Substitutions in a nanobody modelled against GrpE

The target was protein GrpE from Anaerolineae, a nucleotide exchange factor for the chaperone DnaK. Its site combined a largely acidic helical stretch with neighbouring strands and loops bearing exposed hydrophobic and charged side chains. The binder was a 116-residue nanobody, numbered sequentially rather than by an antibody scheme, as was the target. All structures and outcomes here were computed, and remain plausible predictions that no measurement has confirmed.

Target sequence: MLKSKKDSNNDPAHEEGETIPEEEKLHPTDGTASDQDTETAEETQETTDEQAQLMAELNEARAEAQEYLDGWQRARAEFANYKKRVERENQDSYKRVTGDILSRYLNVIDDLELALKEQPQEGDAGAWAKGIELIYQKLLGMLETEGVKRIQAEGETFDPLLHEALSHEESSEHEDGQIIDVIRQGYKMDERVLRPALVRVAK

Starting nanobody sequence: EVQLVESGGGQVETGGSLRLSCQASGSISSIFLMAWFRQRPGKEREFVATIIRILGTKTYGSSVKGRFTISRDNAKSTVYLQMNSLKPEDTAVYYCYALYGDSASWGQGTQVTVSS

The predicted pose of the binder on its target:
């Protein structure tokens, strides 16, 4: 069985057999000088072998530490990337949900806008209607705070990305492809069209 | 969902009159506007008239303005098209249309034939 020195996967890495080439560990010359020289050589060899063993253990510990550091750095990068992804997904989800909710109320805004087109202009009724118009403008301002803006359609050229044609009609007063009239306003939230403007288009 | 049923089509001579009806059913409280379109033989479907539910604002296509009148009976959820001074070129299948929320419905169409 492996002499109890290297059976762990956490040992310092090193390359070499476990034997160190020894020049003859005993080389008798003089009894005393040979013994002293041999003993001194053996002590130097043992000290060198102990230093080599300590260095091998140190290098193995350093390699293991480096693997843990690399793993920690990789995990940290993965977590940072995860955090960025979750934050982006949350922002996208907020915009999607907000757009869906606000889309449900566009028909109420349509009705209010149409009522204001017929508003009285003078007298007590006119003053009251002007107050209602201010409330309507406040509502539009709240939509704009959430990023919801009216699609520009009046006087524009028909764009199928922004507008939906109710009809194509001959018109002596408009060029081909020009919007004649806006039947129902459209709204967008950034690049997302919540509802296209419904228009009559000249042909 | 909104369902539309037209009626009142038929044959009439030049200069005559007809009245078309379109009854809506289903989610009628969500209707933003109702309209009439027509498809003349060999032509694409074309706009005739609209009536917007709130306040009853009306809009007409140029070829029928002054001769056709759109109206409504909210109690019956019905929209009418009174066609006067009919001409042979008014011969078409007339379709009722309703816009509600983000959806639209078409009726099955009713034939109007104006003979010379």
């Amino acid at each position: 069985m492996l002499k109890s020195k290297k059976d762990s996967n956490n040992d310092p890495a090193h390359e070499e057999g476990e034997t160190i080439p020894e020049e003859e560990k005993l080389h008798p010359t003089d009894g005393t000088a040979s013994d002293q020289d041999t003993e001194t050589a053996e002590e130097t060899q043992e000290t060198t072998d102990e230093q080599a063993q300590l260095m091998a253990e140190l290098n193995e510990a350093r390699a293991e530490a480096q693997e843990y550091l690399d793993g920690w750095q990789r995990a940290r990068a993965e977590f940072a990337n995860y955090k960025k992804r979750v934050e982006r997904e949350n922002q996208d989800s907020y915009k999607r949900v907000t757009g869906d909710i606000l889309s449900r109320y566009l028909n109420v805004i349509d009705d209010l806008e149409l009522a204001l087109k017929e508003q009285p202009q003078e007298g007590d009724a006119g003053a009251w209607a002007k107050g209602i118009e201010l409330i309507y403008q406040k509502l539009l301002g709240m939509l704009e705070t959430e990023g919801v803006k009216r699609i520009q359609a009046e006087g524009e050229t028909f764009d199928p990305l922004l507008h939906e044609a109710l009809s194509h009609e001959e018109s002596s007063e408009h060029e081909d492809g020009q919007i004649i009239d806006v039947i129902r306003q459209g709204y967008k939230m950034d690049e997302r069209v919540l509802r296209p403007a419904l228009v009559r288009v000249a042909k | 969902e909104v369902q539309l049923v037209e009626s009142g089509g038929g044959q009439v001579e030049t200069g005559g009159s007809l009245r078309l009806s379109c009854q809506a059913s289903g989610s009628i409280s969500s209707i933003f506007l109702m309209a009439w379109f027509r498809q003349r033989p060999g032509k694409e479907r074309e706009f005739v008239a609209t009536i917007i539910r709130i306040l009853g604002t009306k809009t007409y296509g140029s070829s029928v303005k002054g001769r056709f009148t759109i109206s409504r009976d909210n109690a019956k959820s019905t929209v009418y098209l009174q066609m006067n001074s009919l001409k042979p070129e008014d011969t078409a299948v007339y379709y009722c249309y309703a816009l509600y929320g983000d959806s639209a419905s078409w009726g099955q169409g009713t034939q109007v034939t104006v003979s010379s």

In the starting model, F32 of the binder's CDR1 lay against target D110, L114 and R184. In CDR2, I52, I54 and L55 covered the target helix between D111 and E118, and R53 formed a salt bridge with D111. Framework residues F37 and F47 joined Y97 of CDR3 around target L166, while L99 and G101 of CDR3 met target R184. All substitutions below were in the binder, and each candidate was built from and compared with the running best, initially this design.

The first candidate, G101N, left the modelled interaction about as strong as before. The glycine backbone had hydrogen-bonded to target R184, whereas asparagine only grazed that residue, and binder L99 lost its packing there too. These losses did not explain the even outcome, and the substitution was not kept.

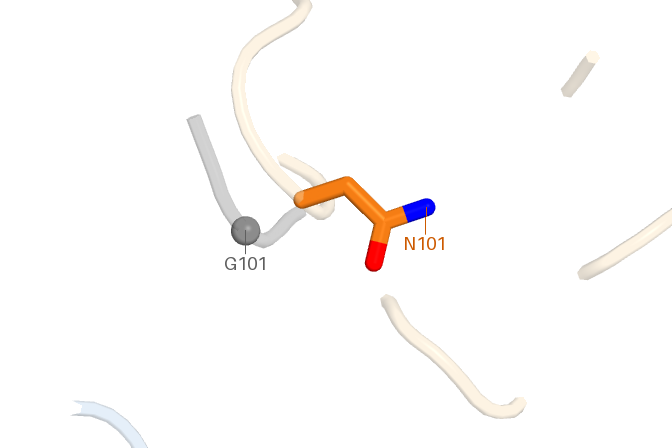
G101N, with the old side chain gray and the new one orange; target residues, blue in these close-ups, are too distant to be drawn here. Each close-up shows one of several predicted models, with close polar atoms joined by dashes; the text follows the consensus of the predictions, so the two can differ.

G101I with D102E weakened the modelled interaction. These CDR3 positions had supplied the backbone hydrogen bond to target R184 and a marginal contact with R195, and the variant could not be placed reliably. A branched isoleucine may have restricted the loop, although its effect was not separable from that of the longer acid.

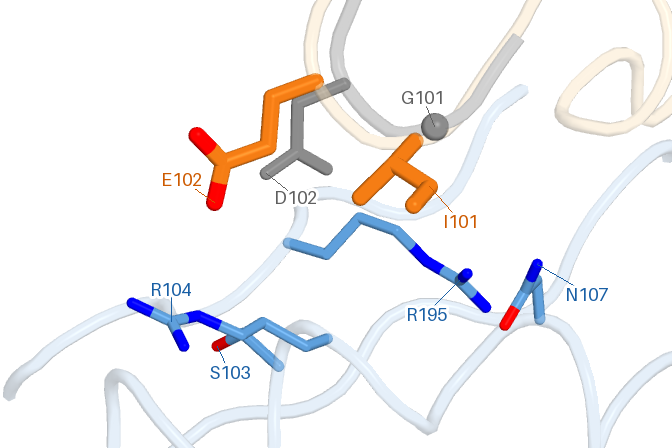
G101I and D102E with target S103, R104, N107 and R195.

Combining F32I, G56D and A104G also gave a weaker modelled interaction, with no dependable pose. Only F32 had made steady target contacts, so loss of its broad ring against D110, L114 and R184 was a plausible cause. The other substitutions could still have altered the loops.

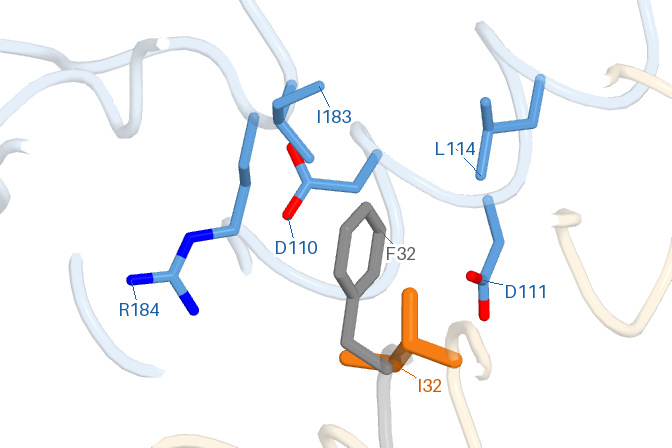
F32I with target D110, D111, L114, I183 and R184.

With F32K and L99E, the modelled interaction became weaker and its geometry uncertain. Both original residues had rested against target R184. Although lysine might seem suited to the target's D110, and glutamate to R184, the charges apparently did not make up for the lost hydrophobic surface.

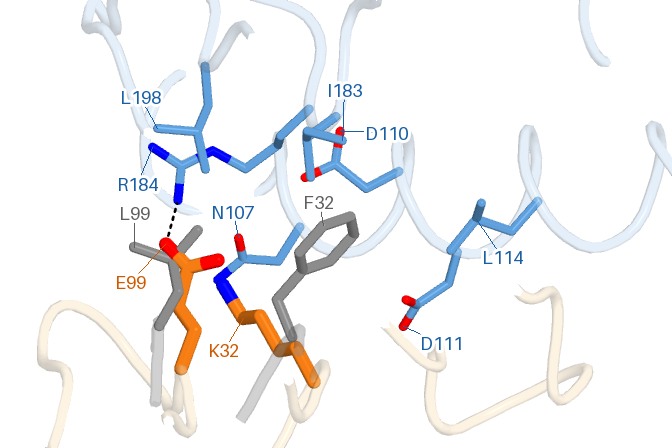
F32K and L99E with target D110, D111, L114, R184 and L198.

Y97H and L99Y together made no appreciable difference to the modelled interaction. Histidine gave up the tyrosine's contact with target L166. The new Y99 lay against target E164 and L198 instead of R184, and hydrogen-bonded to E164. Gain and loss may have cancelled, and the starting design remained the running best.

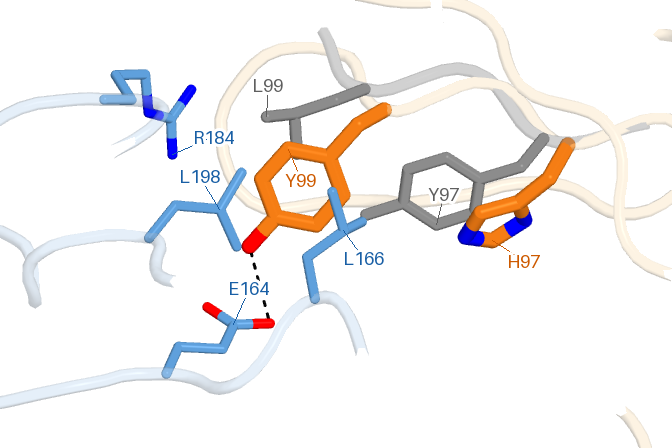
L99Y and Y97H with target E164, L166, R184 and L198.

The candidate carrying F32M, L33G and Y97A had a weaker modelled interaction and no well-defined placement. It removed aromatic rings from both the target's L114 patch and its L166 patch, along with a leucine that had brushed I183. Lost packing probably mattered, but no single substitution could be blamed.

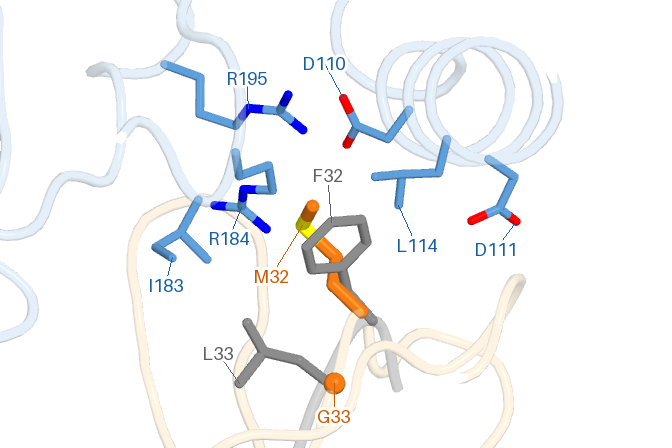
F32M and L33G, laid onto the earlier design's pose, with target D110, L114, I183 and R184.

F32G paired with G101Y weakened the modelled interaction, and the binder found no convincing position. The pair stripped the side chain that had spanned target D110, L114 and R184 and added bulk where a glycine backbone had approached R184. A ring in CDR3 seemingly could not stand in for the one lost from CDR1.

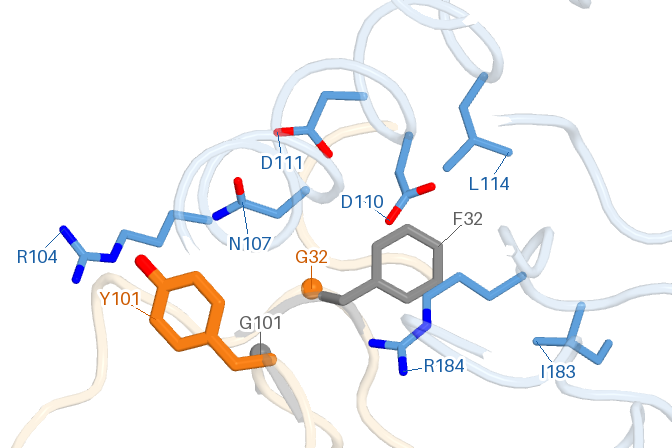
G101Y and F32G, laid onto the earlier design's pose, with target N107, D110, L114 and R184.

I52T, I54L and D102N together strengthened the modelled interaction. T52 preserved the contact with target L114, while L54 kept D111 but not L114. N102 hydrogen-bonded to the backbone of target S103, where the aspartate had only skimmed R195. Elsewhere, binder F32, F37 and E44 gained contacts with target D111, S167 and H168, respectively, and F47 left S167 and E169. The amide's ability to donate a hydrogen bond may have helped, but its share was unknown. All three substitutions entered the running best.

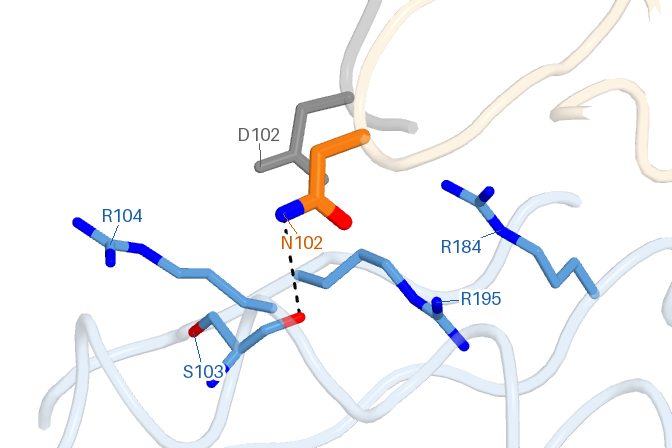
D102N with target S103, R104, R184 and R195.

F32Y with L99M made the modelled interaction much weaker. F32 had been lying against target D110, D111, L114 and R184, and L99 against R184 and L198. The variant had no trustworthy pose, so contacts could not explain why two conservative substitutions cost so much.

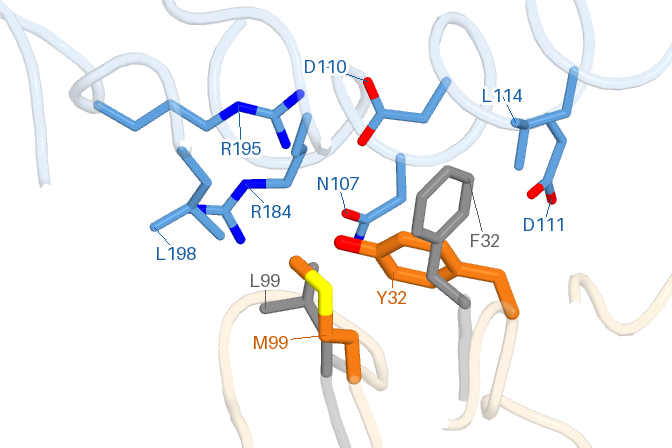
F32Y and L99M with target D110, L114, R184 and L198.

A stronger modelled interaction followed from L55N alone. The leucine in CDR2 had lain against target E118; asparagine instead packed against L114 and hydrogen-bonded to its backbone. Binder L54 regained target L114 and F47 regained S167 and E169, while the recently acquired contacts of F32, F37 and E44 disappeared. A short amide anchored to the helix appeared to suit this spot better than a hydrocarbon beside an acid. This candidate became the running best.

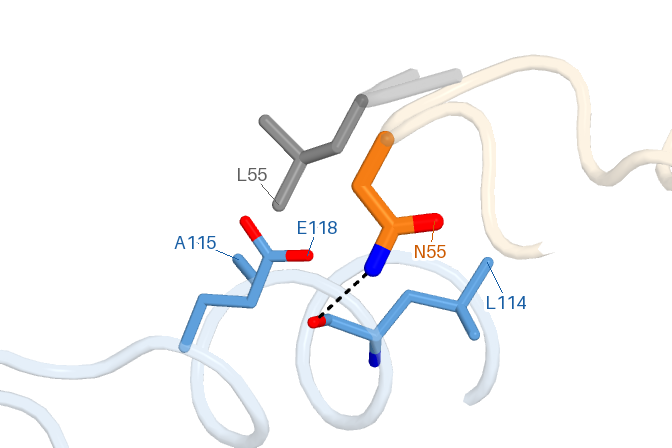
L55N with target L114, A115 and E118.

The modelled interaction weakened greatly with L99E and N102D. Yet E99 still touched target R184, reached L198 and formed a salt bridge with R184, while position 102 had only marginal contacts before and after. The contacts thus offered little explanation. One possibility was that partly burying a carboxylate cost more than the salt bridge returned, though restoring the aspartate could also have contributed.

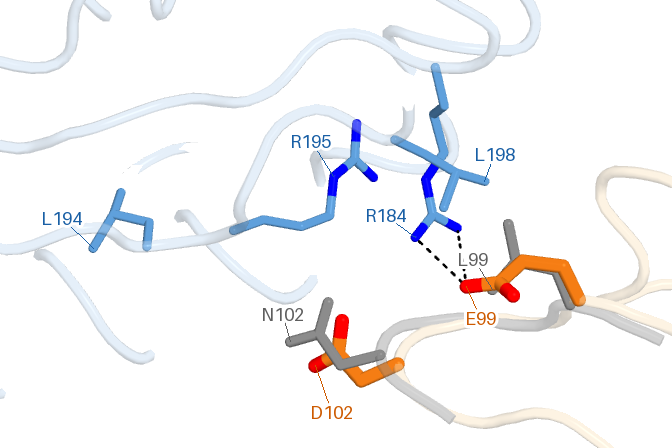
L99E and N102D with target R184, L194, R195 and L198.

F32D and Y97H produced a much weaker modelled interaction, without a credible pose. The original rings had covered target L114 and L166. Since H97 had been tolerated alongside Y99, suspicion fell more on D32, which put an acid near target D110 and D111, but the earlier tyrosine might have masked the histidine's cost.

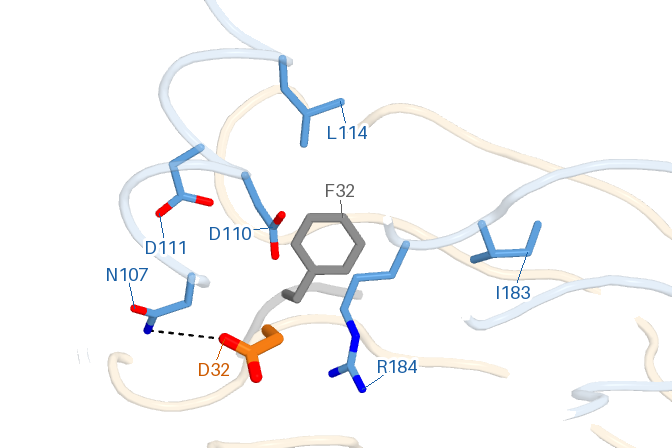
F32D with target D110, D111, L114 and R184.

F32I, L54I and N55L likewise left the modelled interaction far weaker and the pose unresolved. All three original residues had touched target L114, and N55 had bonded to its backbone. Reversing the favorable L55N while also reshaping its neighbours at the interface probably undermined the hold on the helix.

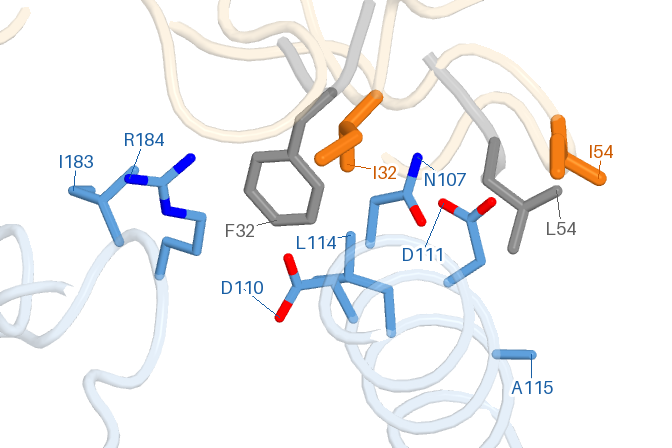
F32I and L54I with target D110, D111, L114, A115 and R184.

With F32Y and A104K, the modelled interaction grew stronger. Tyrosine retained the phenylalanine's contacts with target D110, L114 and R184. In CDR3, K104 formed a salt bridge with target E164, where alanine had made no steady contact. Binder S62 also gained a backbone hydrogen bond to target E169, which F47 no longer touched. The salt bridge was an attractive explanation, though not isolated. Y32 was evidently acceptable here, suggesting that the earlier F32Y and L99M result reflected the methionine or the different background. Both substitutions were carried forward.

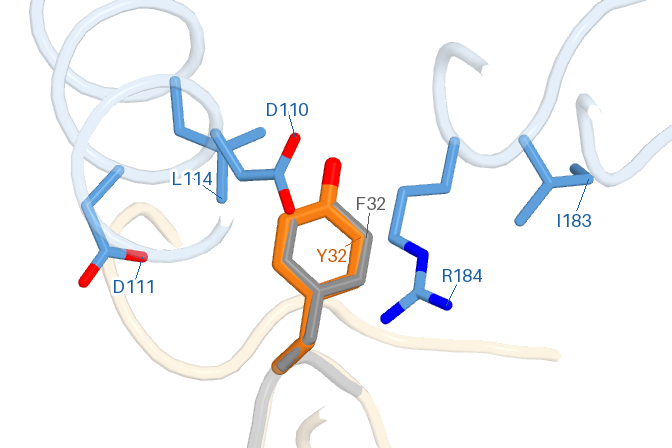
F32Y with target D110, D111, L114, I183 and R184.

Y97A with G101R weakened the modelled interaction. Alanine lost the contact with target L166, while R101 maintained the backbone hydrogen bond to R184. The missing ring was the visible loss, but placing a positive charge near the target arginine may also have been unfavorable.

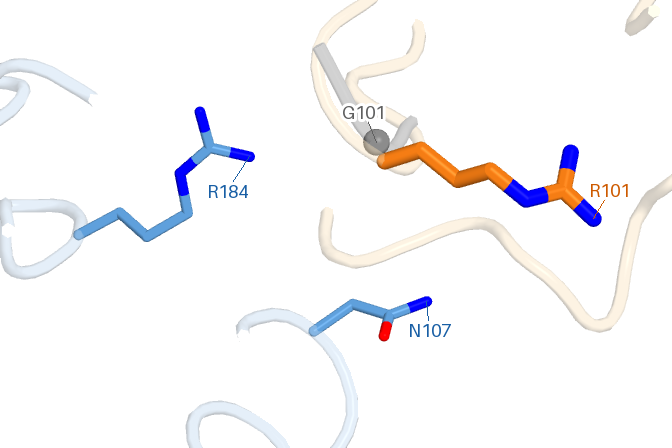
G101R with target N107 and R184.

On its own, N55G gave a weaker modelled interaction. Glycine lost both the packing and the backbone hydrogen bond at target L114, and scarcely reached E118. Binder L54 left target A115 and S62 lost its bonds to E169 and E170, although F47 regained E169 and R53 formed a salt bridge with D111. Asparagine had now outperformed both leucine and glycine, suggesting that its amide mattered beyond simply being smaller than leucine.

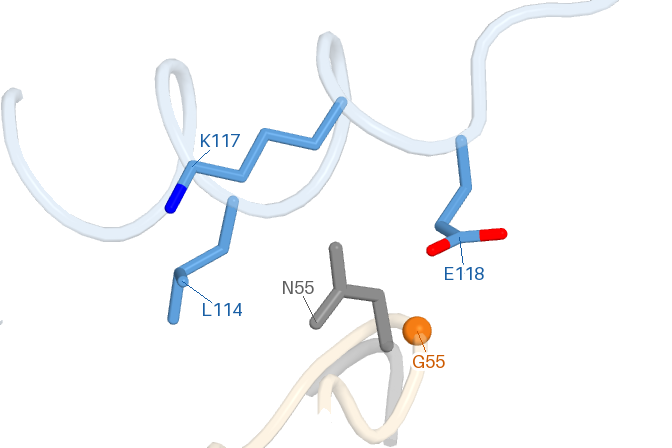
N55G with target L114, K117 and E118.

Y32D and T52V weakened the modelled interaction sharply. D32 formed a salt bridge with target R184, but sacrificed the ring's packing and sat near the like charge of D111. V52 only grazed target L114, which threonine had packed against. Binder L54, N55 and S62 also lost their respective links to target A115, the L114 backbone and E169. Repulsion and poorer coverage of the helix probably outweighed the new ion pair.

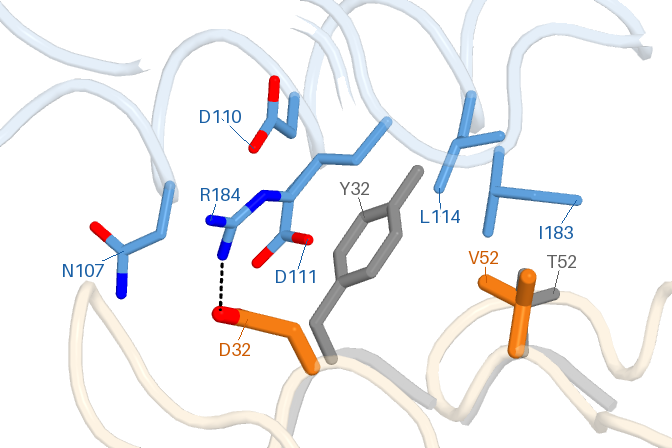
Y32D and T52V with target D110, D111, L114 and R184.

The best design overall was therefore the candidate that introduced F32Y and A104K on top of I52T, I54L, L55N and D102N. Its modelled interaction was far stronger than that of the starting nanobody, and its interface was predicted with confidence.

Final nanobody sequence: EVQLVESGGGQVETGGSLRLSCQASGSISSIYLMAWFRQRPGKEREFVATITRLNGTKTYGSSVKGRFTISRDNAKSTVYLQMNSLKPEDTAVYYCYALYGNSKSWGQGTQVTVSS

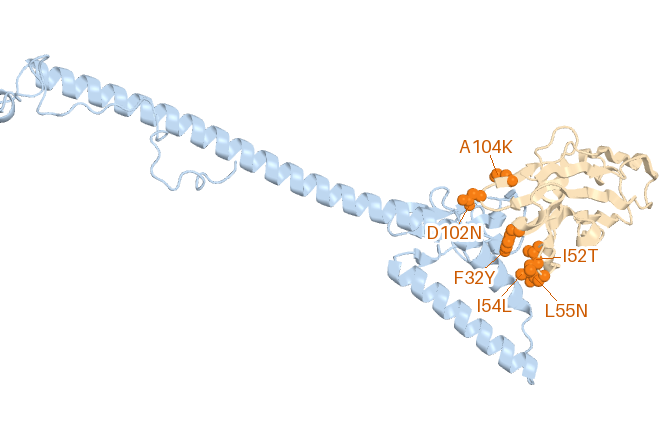
The final complex, with the target pale blue, the binder pale orange and side chains that differ from the start as orange spheres.

On this target, the predictions favored close coverage of L114 and its surroundings. That meant phenylalanine or tyrosine at binder position 32, spanning target D110, L114 and R184, and asparagine at 55, bonding to the helix backbone. T52 and L54 completed this patch, though their benefit was seen only jointly with N102. Across the site, the favored design surrounded target L166 with binder F37, F47 and Y97, met R184 with leucine at 99 and the backbone of glycine at 101, and offered E164 a lysine at 104. Binder T59, Y60 and S62 added contacts with target R200, E169 and E170 but were never varied.

The predictions disfavored leucine or glycine at binder position 55. They also went against every candidate with a non-aromatic residue at 32, alanine at 97, glutamate at 99 or a bulky residue at 101, although these always came with other substitutions. Above all, acids that displaced packing residues beside target R184 accompanied much weaker modelled binding even when they formed a salt bridge, whereas the charge added in the best design sat at a position with no steady contact to lose.